The target is an acyl-CoA thioester hydrolase from Alphaproteobacteria.

Target sequence: MSGLVTFVGVAHPWMCDVMGHMNVRHYAGMFDDASFQLLGHIAGKIPDDGFGWADVRSTTEYKQEVPAGDLLTIRSLVLKVGRSSITFRQMMVGSLDGELRAVNETTTVCFDKLARRSAELEPDMRVRAEKLLADYPAD

Starting nanobody, numbered sequentially along the chain: QVQLQESGGGLVQAGGSLRLSCVASGRTFSIDYSVWFRQAPGKERKFVAAIAKDVIEYAESVKGRFTISRDNAKNTVHLQMNSLKPEDTAVYYCHSYDKKTDDAYWGKGTQVTVSS

Structure prediction before any mutation:
């Protein structure tokens, strides 16, 4: 299983609806937490008054319901590194069976908060993101 | 269309050297950064080296033996591989960003085989 582990958690009963399955808001929260870990790794720092990330697109596909008590792992990889953007994939799997529960793909932009515009990725951020690129499909 | 072409692979004895090149062809291409990866048979692709402007990084397993460099005049990235070991045997791929298209491209790979 490739990718950086960016989240490990449990589907606690209080996260679940009356049918015993985790509500979509908790998938979103777990993906959001995972994205902070991924982008923190890439940037080497957390956002501050002058630096941050701005998500410009995010898509989630739900593959399996998550029952109460399920053990979850999110693995993240980078799909593309642009001039100022990173597109990444986050895969939520069952920690014991490895079966996919949901997939998130997000494009985020490096943002200069003082200038209120996108900013080119710093070279060291590029290198760290490049290290996490997904495998290139063979011919 | 933009295409990347690796060259310089081949068969070499342990302790030898090879120099890989990654050259862009097609429309105007301006390499901003490049990364070399390698993939041994039956293994996952692994990072080897990256260059982005003046930032250079190497995988720990190749530090001191490999050198990445860029020739901006020729839109070419090189990987000088010295003191080669059998465990360096793999297909080597380049991945380069073209600021003109704001996109990144993969090469087709070049085989490096290091015999003992």
């Amino acid at each position: 299983m490739s990718g950086l582990v960016t989240f490990v958690g449990v589907a606690h009963p209080w996260m679940c609806d009356v049918m015993g399955h985790m509500n979509v808001r908790h998938y979103a929260g777990m993906f959001d937490d995972a994205s902070f870990q991924l982008l923190g790794h890439i940037a080497g720092k957390i956002p501050d008054d002058g630096f941050g990330w701005a998500d410009v697109r995010s898509t989630t596909e739900y593959k399996q319901e998550v029952p109460a008590g399920d053990l979850l792992t999110i693995r993240s990889l980078v799909l593309k590194v642009g001039r100022s953007s990173i597109t990444f994939r986050q895969m939520m799997v069952g920690s014991l069976d490895g079966e996919l529960r949901a997939v998130n793909e997000t494009t985020t932009v490096c943002f200069d908060k003082l200038a209120r515009r996108s900013a080119e990725l710093e070279p060291d951020m590029r290198v760290r993101a490049e290290k996490l690129l997904a495998d290139y499909p063979a011919d | 269309q933009v295409q990347l072409q690796e060259s310089g692979g081949g068969l070499v004895q342990a302790g030898g050297s090879l120099r890989l090149s990654c050259v862009a062809s097609g429309r105007t291409f301006s390499i901003d950064y490049s990364v070399w990866f390698r993939q041994a048979p039956g293994k996952e692709r692994k990072f080897v080296a990256a260059i982005a402007k003046d930032v250079i990084e190497y995988a720990e397993s190749v530090k001191g033996r490999f050198t990445i460099s860029r020739d901006n005049a020729k839109n070419t990235v090189h990987l000088q591989m010295n003191s080669l070991k059998p465990e360096d045997t793999a297909v080597y791929y380049c991945h380069s960003y073209d600021k003109k298209t704001d996109d990144a491209y993969w090469g087709k790979g070049t085989q490096v085989t290091v015999s003992s």

All structures and binding effects here are computed, and only experiments could confirm them.

## Positions 28 and 57

Is predicted binding stronger or weaker with T28S/E57D? Stronger. The binder's position 28, in CDR1, makes no steady contact as either threonine or serine. In CDR2, Glu57 rests against the target's Val127 and forms a salt bridge with Lys131, both on a helix. Aspartate, one carbon shorter, leaves Val127 but keeps the bridge. The shorter acid may hold that lysine with less flexing, though the paired swaps prevent crediting either alone. This mutant becomes the working design.

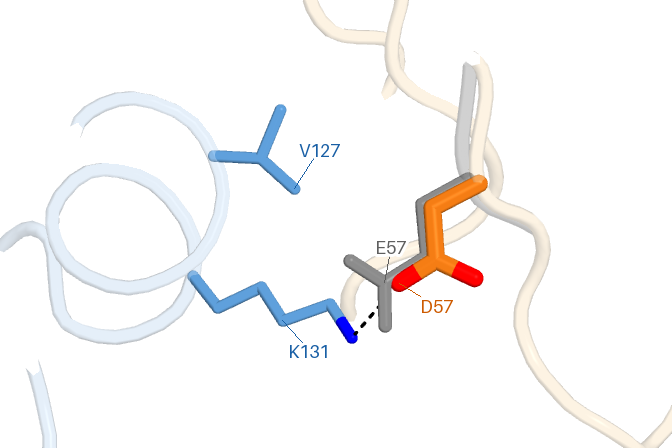
E57D near the target's Val127 and Lys131, with the old side chain gray, the new one orange and target residues blue. Dashes in these pictures mark polar contacts in a single prediction; only those that persist from model to model count as bonds in the text.

## Position 52

Up, down or flat: where does predicted binding go after A52N? Sharply down. The binder's Ala52, in CDR2, sits against Pro123 of the target helix, and with asparagine the complex cannot be modelled reliably. A methyl group suits a nonpolar proline ring, whereas a larger, polar amide probably crowds it. The working design keeps Ala52.

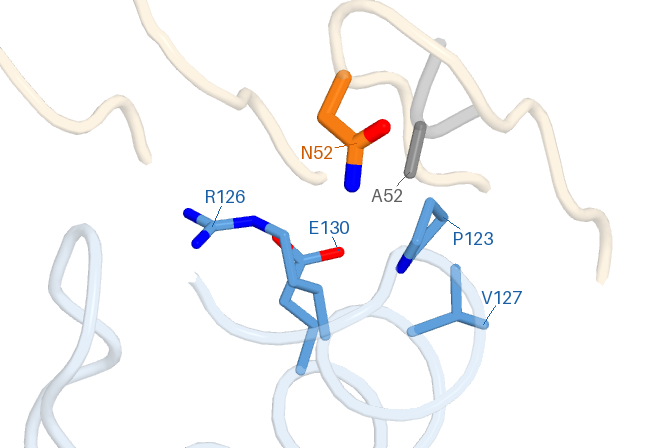
A52N with the target's Pro123, Arg126, Val127 and Glu130.

## Positions 53 and 102

Would you expect K53I/D102H to help the binder engage the target? No, it is predicted to hinder engagement. In CDR2, Ile53 retains the lysine's contact with the target's Pro123 and adds a backbone hydrogen bond to Asp124. In CDR3, His102 leans on the target's Arg83 but lacks the aspartate's hydrogen bond to that residue's backbone.

The whole binder shifts. Its Arg38 gains a salt bridge with the target's Asp139, among other new contacts, while its Val35 and Phe37 leave Glu130 and Leu133. The gains apparently fail to cover the losses, but neither swap can be singled out. Both are dropped.

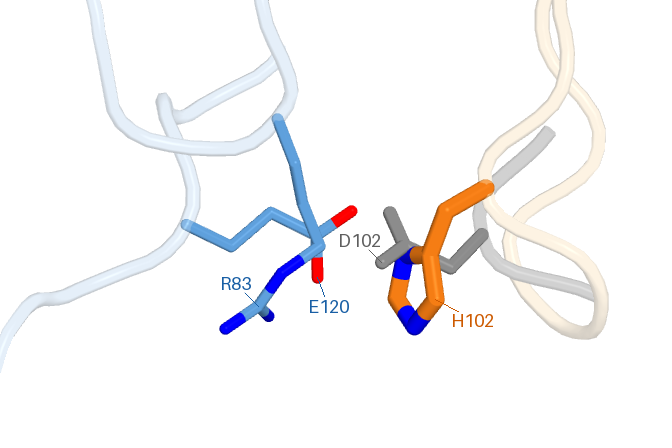
D102H near the target's Arg83 and Glu120, with the old binder laid onto the new pose.

## Positions 35 and 55

Is V35L/V55A a good idea or a bad one for binding? A bad idea, as predicted binding falls steeply. The binder's Val35, in CDR1, presses on the target's Glu130, while Val55, in CDR2, covers Pro123 and Val127. The mutant has no dependable placement on the target. Leucine may jut too far into the helix, alanine may leave its nonpolar patch uncovered, or both. The two valines stay.

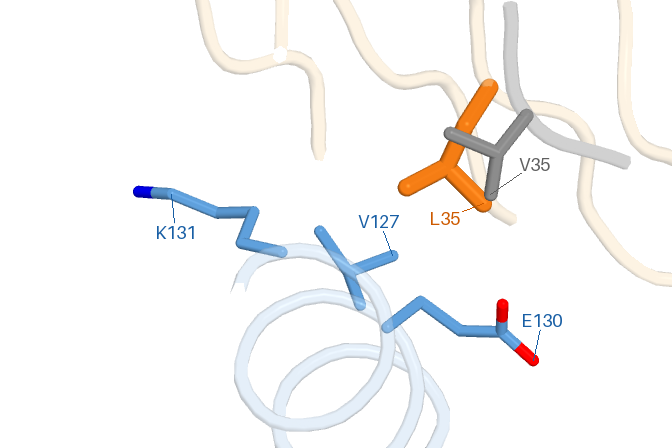
V35L with the target's Val127, Glu130 and Lys131.

## Position 35

Which word fits the predicted binding of V35R, stronger or weaker? Weaker, by a wide margin. The binder's Val35 touches the target's Glu130, so an arginine might seem to offer a salt bridge, yet no credible complex emerges. The likely difficulty is fitting a long, charged chain where a compact one sits, with the target's positive Lys131 also nearby. The swap is discarded.

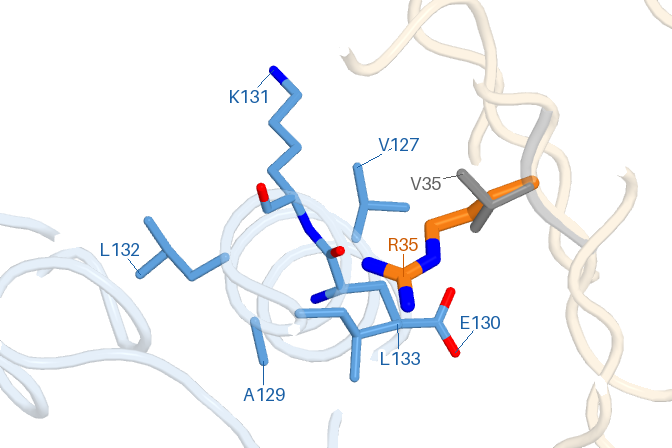
V35R laid onto the earlier design's pose, beside the target's Val127 and Ala129 through Leu133.

## Positions 102 and 103

Does predicted binding rise, fall or stay flat after D102G/D103G? It falls a long way. In the binder's CDR3, Asp102 hydrogen-bonds to the backbone of the target's Arg83, and Asp103 forms a salt bridge with Lys80. With two glycines, the binder's position becomes uncertain. Removing both acids from beside these basic residues could explain this, as could the extra flexibility glycine gives a loop. The working design retains both aspartates.

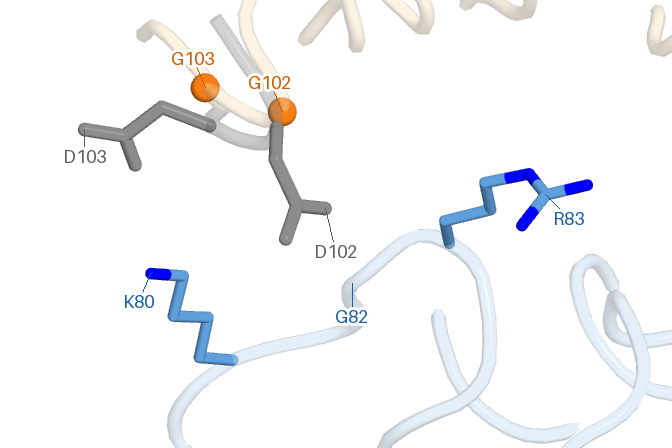
D102G/D103G laid onto the earlier design's pose, near the target's Lys80, Gly82 and Arg83.

## Positions 35 and 97

Should V35K/Y97W help the binder engage the target? No, the prediction is much poorer. Besides the binder's Val35 on the target's Glu130, this mutant alters Tyr97 in CDR3, which lies against the target's Gly82, Arg83 and Arg126 and hydrogen-bonds to the Arg83 backbone. No trustworthy arrangement is found for the mutant. Lysine may repeat the problem of arginine at 35, and tryptophan is bulkier than tyrosine and lacks its hydroxyl. Either could be responsible, and neither is kept.

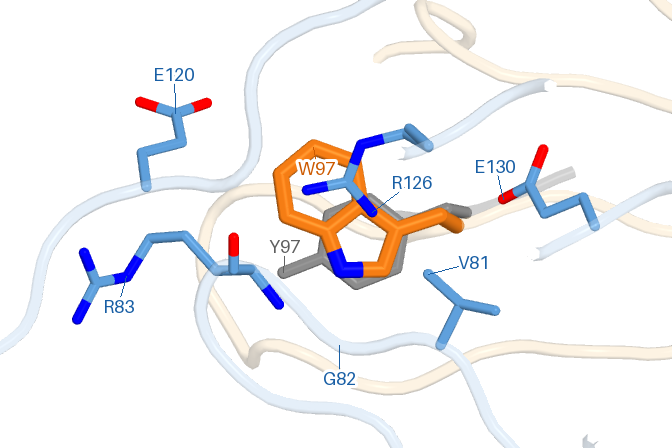
Y97W among the target's Val81, Gly82, Arg83, Glu120, Arg126 and Glu130.

## Position 52 again

Good idea or bad idea for binding: A52R? A bad idea, with a large predicted drop. Arginine replaces the binder's small contact with the target's Pro123 and, like asparagine, yields no convincing complex. Since a neutral amide and a long cation both fare badly, limited room is a plausible common cause, although both are also polar. Ala52 remains.

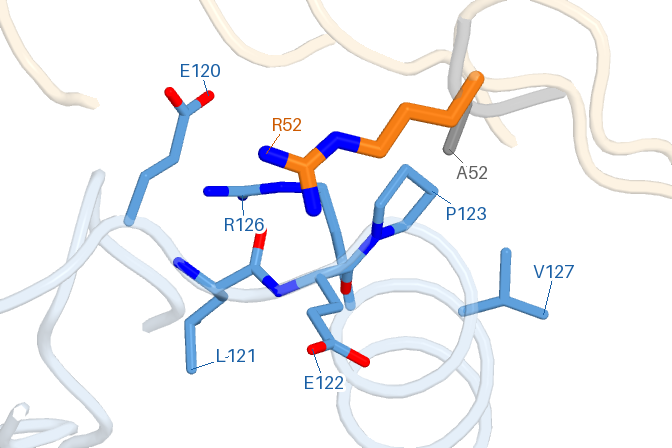
A52R laid onto the earlier design's pose, by the target's Glu120 through Pro123, Arg126 and Val127.

## Position 99

Stronger or weaker: how is K99D predicted to bind? Much stronger. The binder's Lys99, in CDR3, forms a salt bridge with the target's Glu120. Asp99 gives that up and hydrogen-bonds through its backbone to the target's Arg83. Elsewhere, the binder's framework Glu44 gains a hydrogen bond to the backbone of the target's Ser2, while its Tyr97 stops packing on Arg83 and its Asp103 loses the bridge to Lys80.

Improvement despite two lost salt bridges suggests that the loop's seating matters more. Removing a positive charge may let CDR3 settle beside the positive Arg83. K99D joins the working design.

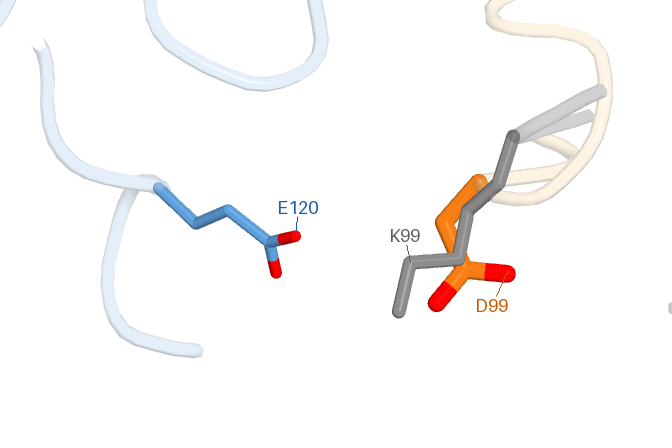
K99D beside the target's Glu120.

## Position 33

After Y33S, is predicted binding up, down or flat? Up. In the working design, the binder's Tyr33 in CDR1 rests on the target's Arg126. Serine preserves that contact and adds a hydrogen bond to Glu130. The binder's Phe37, Ala52 and Val55 also gain contacts with the target's Lys131, Arg126 and Asp124, respectively, although the bond from its Glu44 to Ser2 disappears. Trading the ring for a small hydroxyl side chain seems to let the binder nestle closer to the helix. The swap is carried forward.

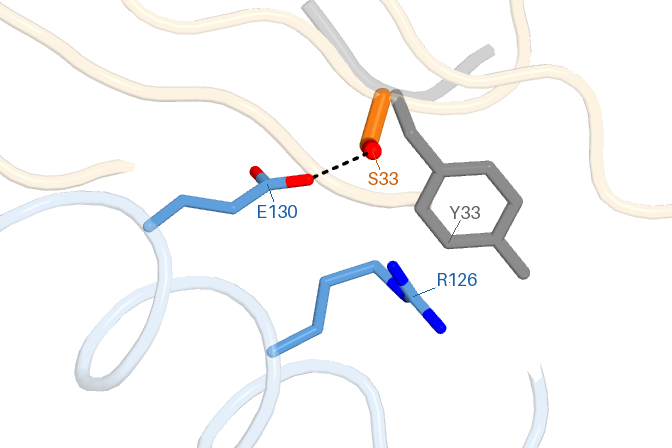
Y33S with the target's Arg126 and Glu130.

## Position 35 again

Would you expect V35I to improve engagement? No, predicted engagement is about the same. The binder's Ile35 keeps valine's contact with the target's Glu130 and also reaches Lys131. In exchange, its Ser33 loses both Arg126 and Glu130, and its Phe37 loses Leu133.

Isoleucine, like valine, branches right next to the backbone. That shape may be why it is tolerated when the mutants carrying leucine, arginine or lysine are not, though only arginine is tested alone. The working design stays with Val35.

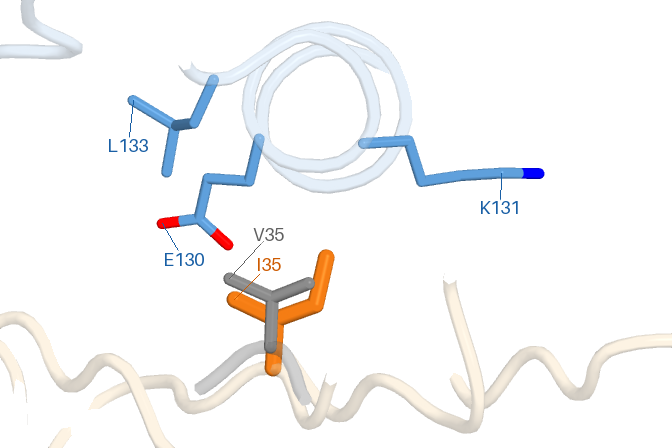
V35I with the target's Glu130, Lys131 and Leu133.

## Position 97

Is Y97E a good or a bad idea for binding? A bad one, since predicted binding drops heavily. The binder's Tyr97 lies against the target's Gly82 and Arg126 and hydrogen-bonds to the Arg83 backbone. Glu97 touches Val81 and forms a salt bridge with Arg126, but it loses that hydrogen bond and brings its negative charge close to the target's Glu130. The binder's Asp102 also stops packing on Arg83, while gaining a backbone bond to Lys80. A salt bridge with a repulsive neighbor appears to be a poor substitute for tyrosine's ring and hydroxyl. Tyr97 is retained.

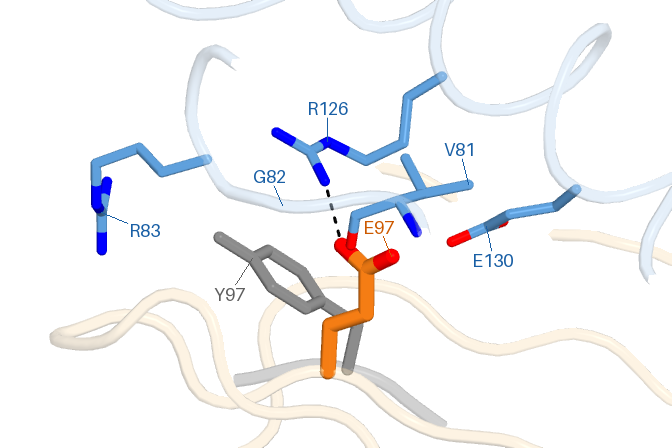
Y97E among the target's Val81, Gly82, Arg83, Arg126 and Glu130.

## Positions 99 and 101

Would you call the predicted binding of D99S/T101V stronger or weaker? Neither, as it is about equal. In the current working design, the binder's Asp99 has both a backbone hydrogen bond and a salt bridge to the target's Arg83, but sits near the like-charged Glu120. Serine keeps the backbone bond and sheds both charge interactions, which may roughly cancel. Position 101, also in CDR3, only grazes Arg83 as threonine or valine. Neither swap is adopted.

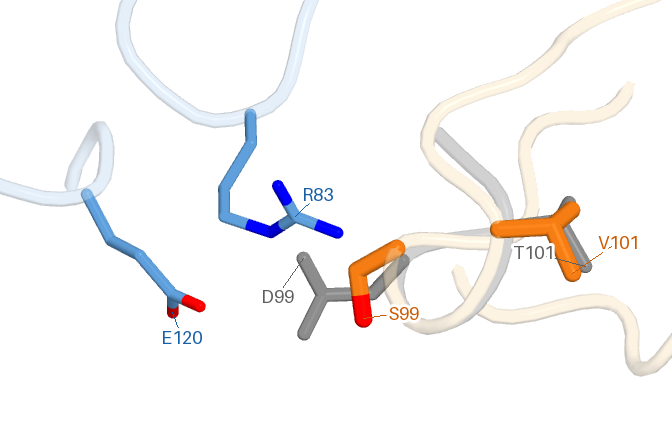
D99S/T101V near the target's Arg83 and Glu120.

## Position 101

Up, down or flat for T101V alone? Predicted binding is flat. The binder's Thr101 and its similarly shaped replacement both just brush the target's Arg83, so the hydroxyl seems to contribute little. This also suggests that D99S is close to neutral in the previous mutant. Thr101 stays.

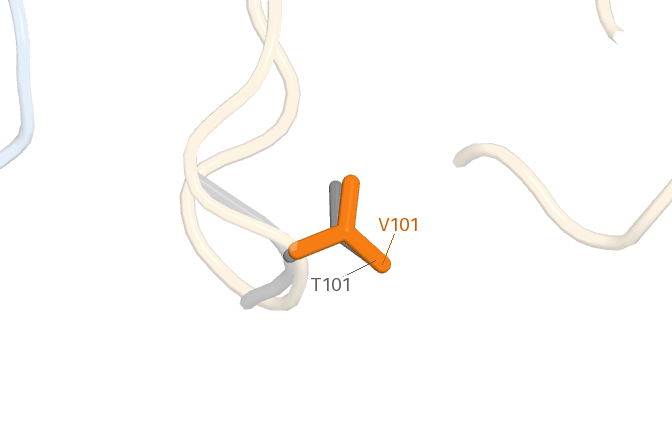
T101V, with no target residue close enough to be drawn.

## Position 99 again

Is D99E likely to help the binder engage the target? No, engagement looks unchanged in the prediction. The binder's Glu99 keeps the backbone hydrogen bond to the target's Arg83 and stays near Glu120, but lacks aspartate's salt bridge. Aspartate, serine and glutamate all make the backbone bond and fare alike, so the earlier gain probably owes more to replacing lysine than to any one new side chain. The working design keeps Asp99.

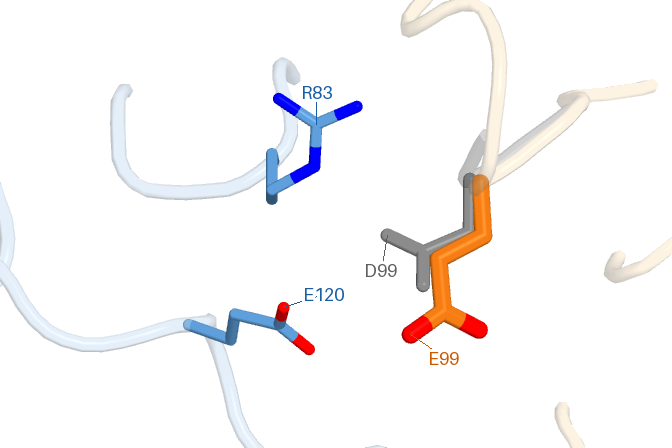
D99E near the target's Arg83 and Glu120.

## What the target asks of a binder

The best design overall is T28S/Y33S/E57D/K99D, predicted to bind far better than the starting nanobody through a confidently modelled interface.

Final sequence: QVQLQESGGGLVQAGGSLRLSCVASGRSFSIDSSVWFRQAPGKERKFVAAIAKDVIDYAESVKGRFTISRDNAKNTVHLQMNSLKPEDTAVYYCHSYDDKTDDAYWGKGTQVTVSS

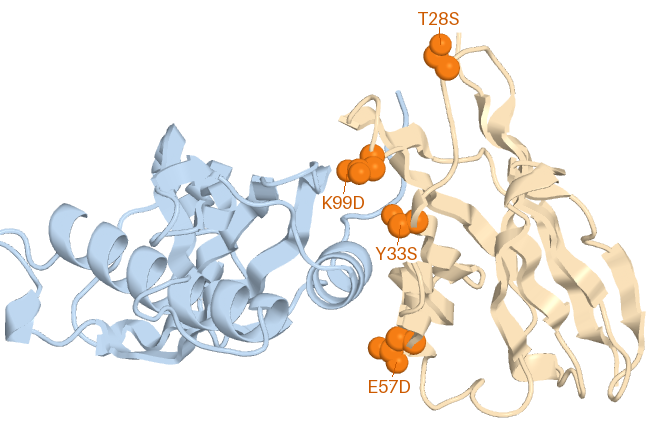
The whole final complex, with the target pale blue, the binder pale orange and the side chains that differ from the start as orange spheres.

Along the target helix from Pro123 to Lys131, the predictions favor compact binder side chains: a small hydroxyl at 33 for Glu130, valine or isoleucine at 35, and alanine at 52 against Pro123. Val55 covers Pro123 and Val127, and an acid at 57 pairs with Lys131. The binder's framework aromatics Phe37, Phe47 and Trp106, untested here, extend the interface over the target's Lys131, Leu133, Tyr136 and Pro137.

At the target's Arg83 loop, the predictions favor hydrogen bonds from the binder's Tyr97, Asp102 and the backbone of 99 and 100. Position 99 accepts aspartate, glutamate or serine, and 101 takes threonine or valine. They disfavor lysine at 99, larger polar residues at 52, long cations at 35, an acid at 97 and glycines at both 102 and 103. On this target, a close fit appears to count for more than an added salt bridge.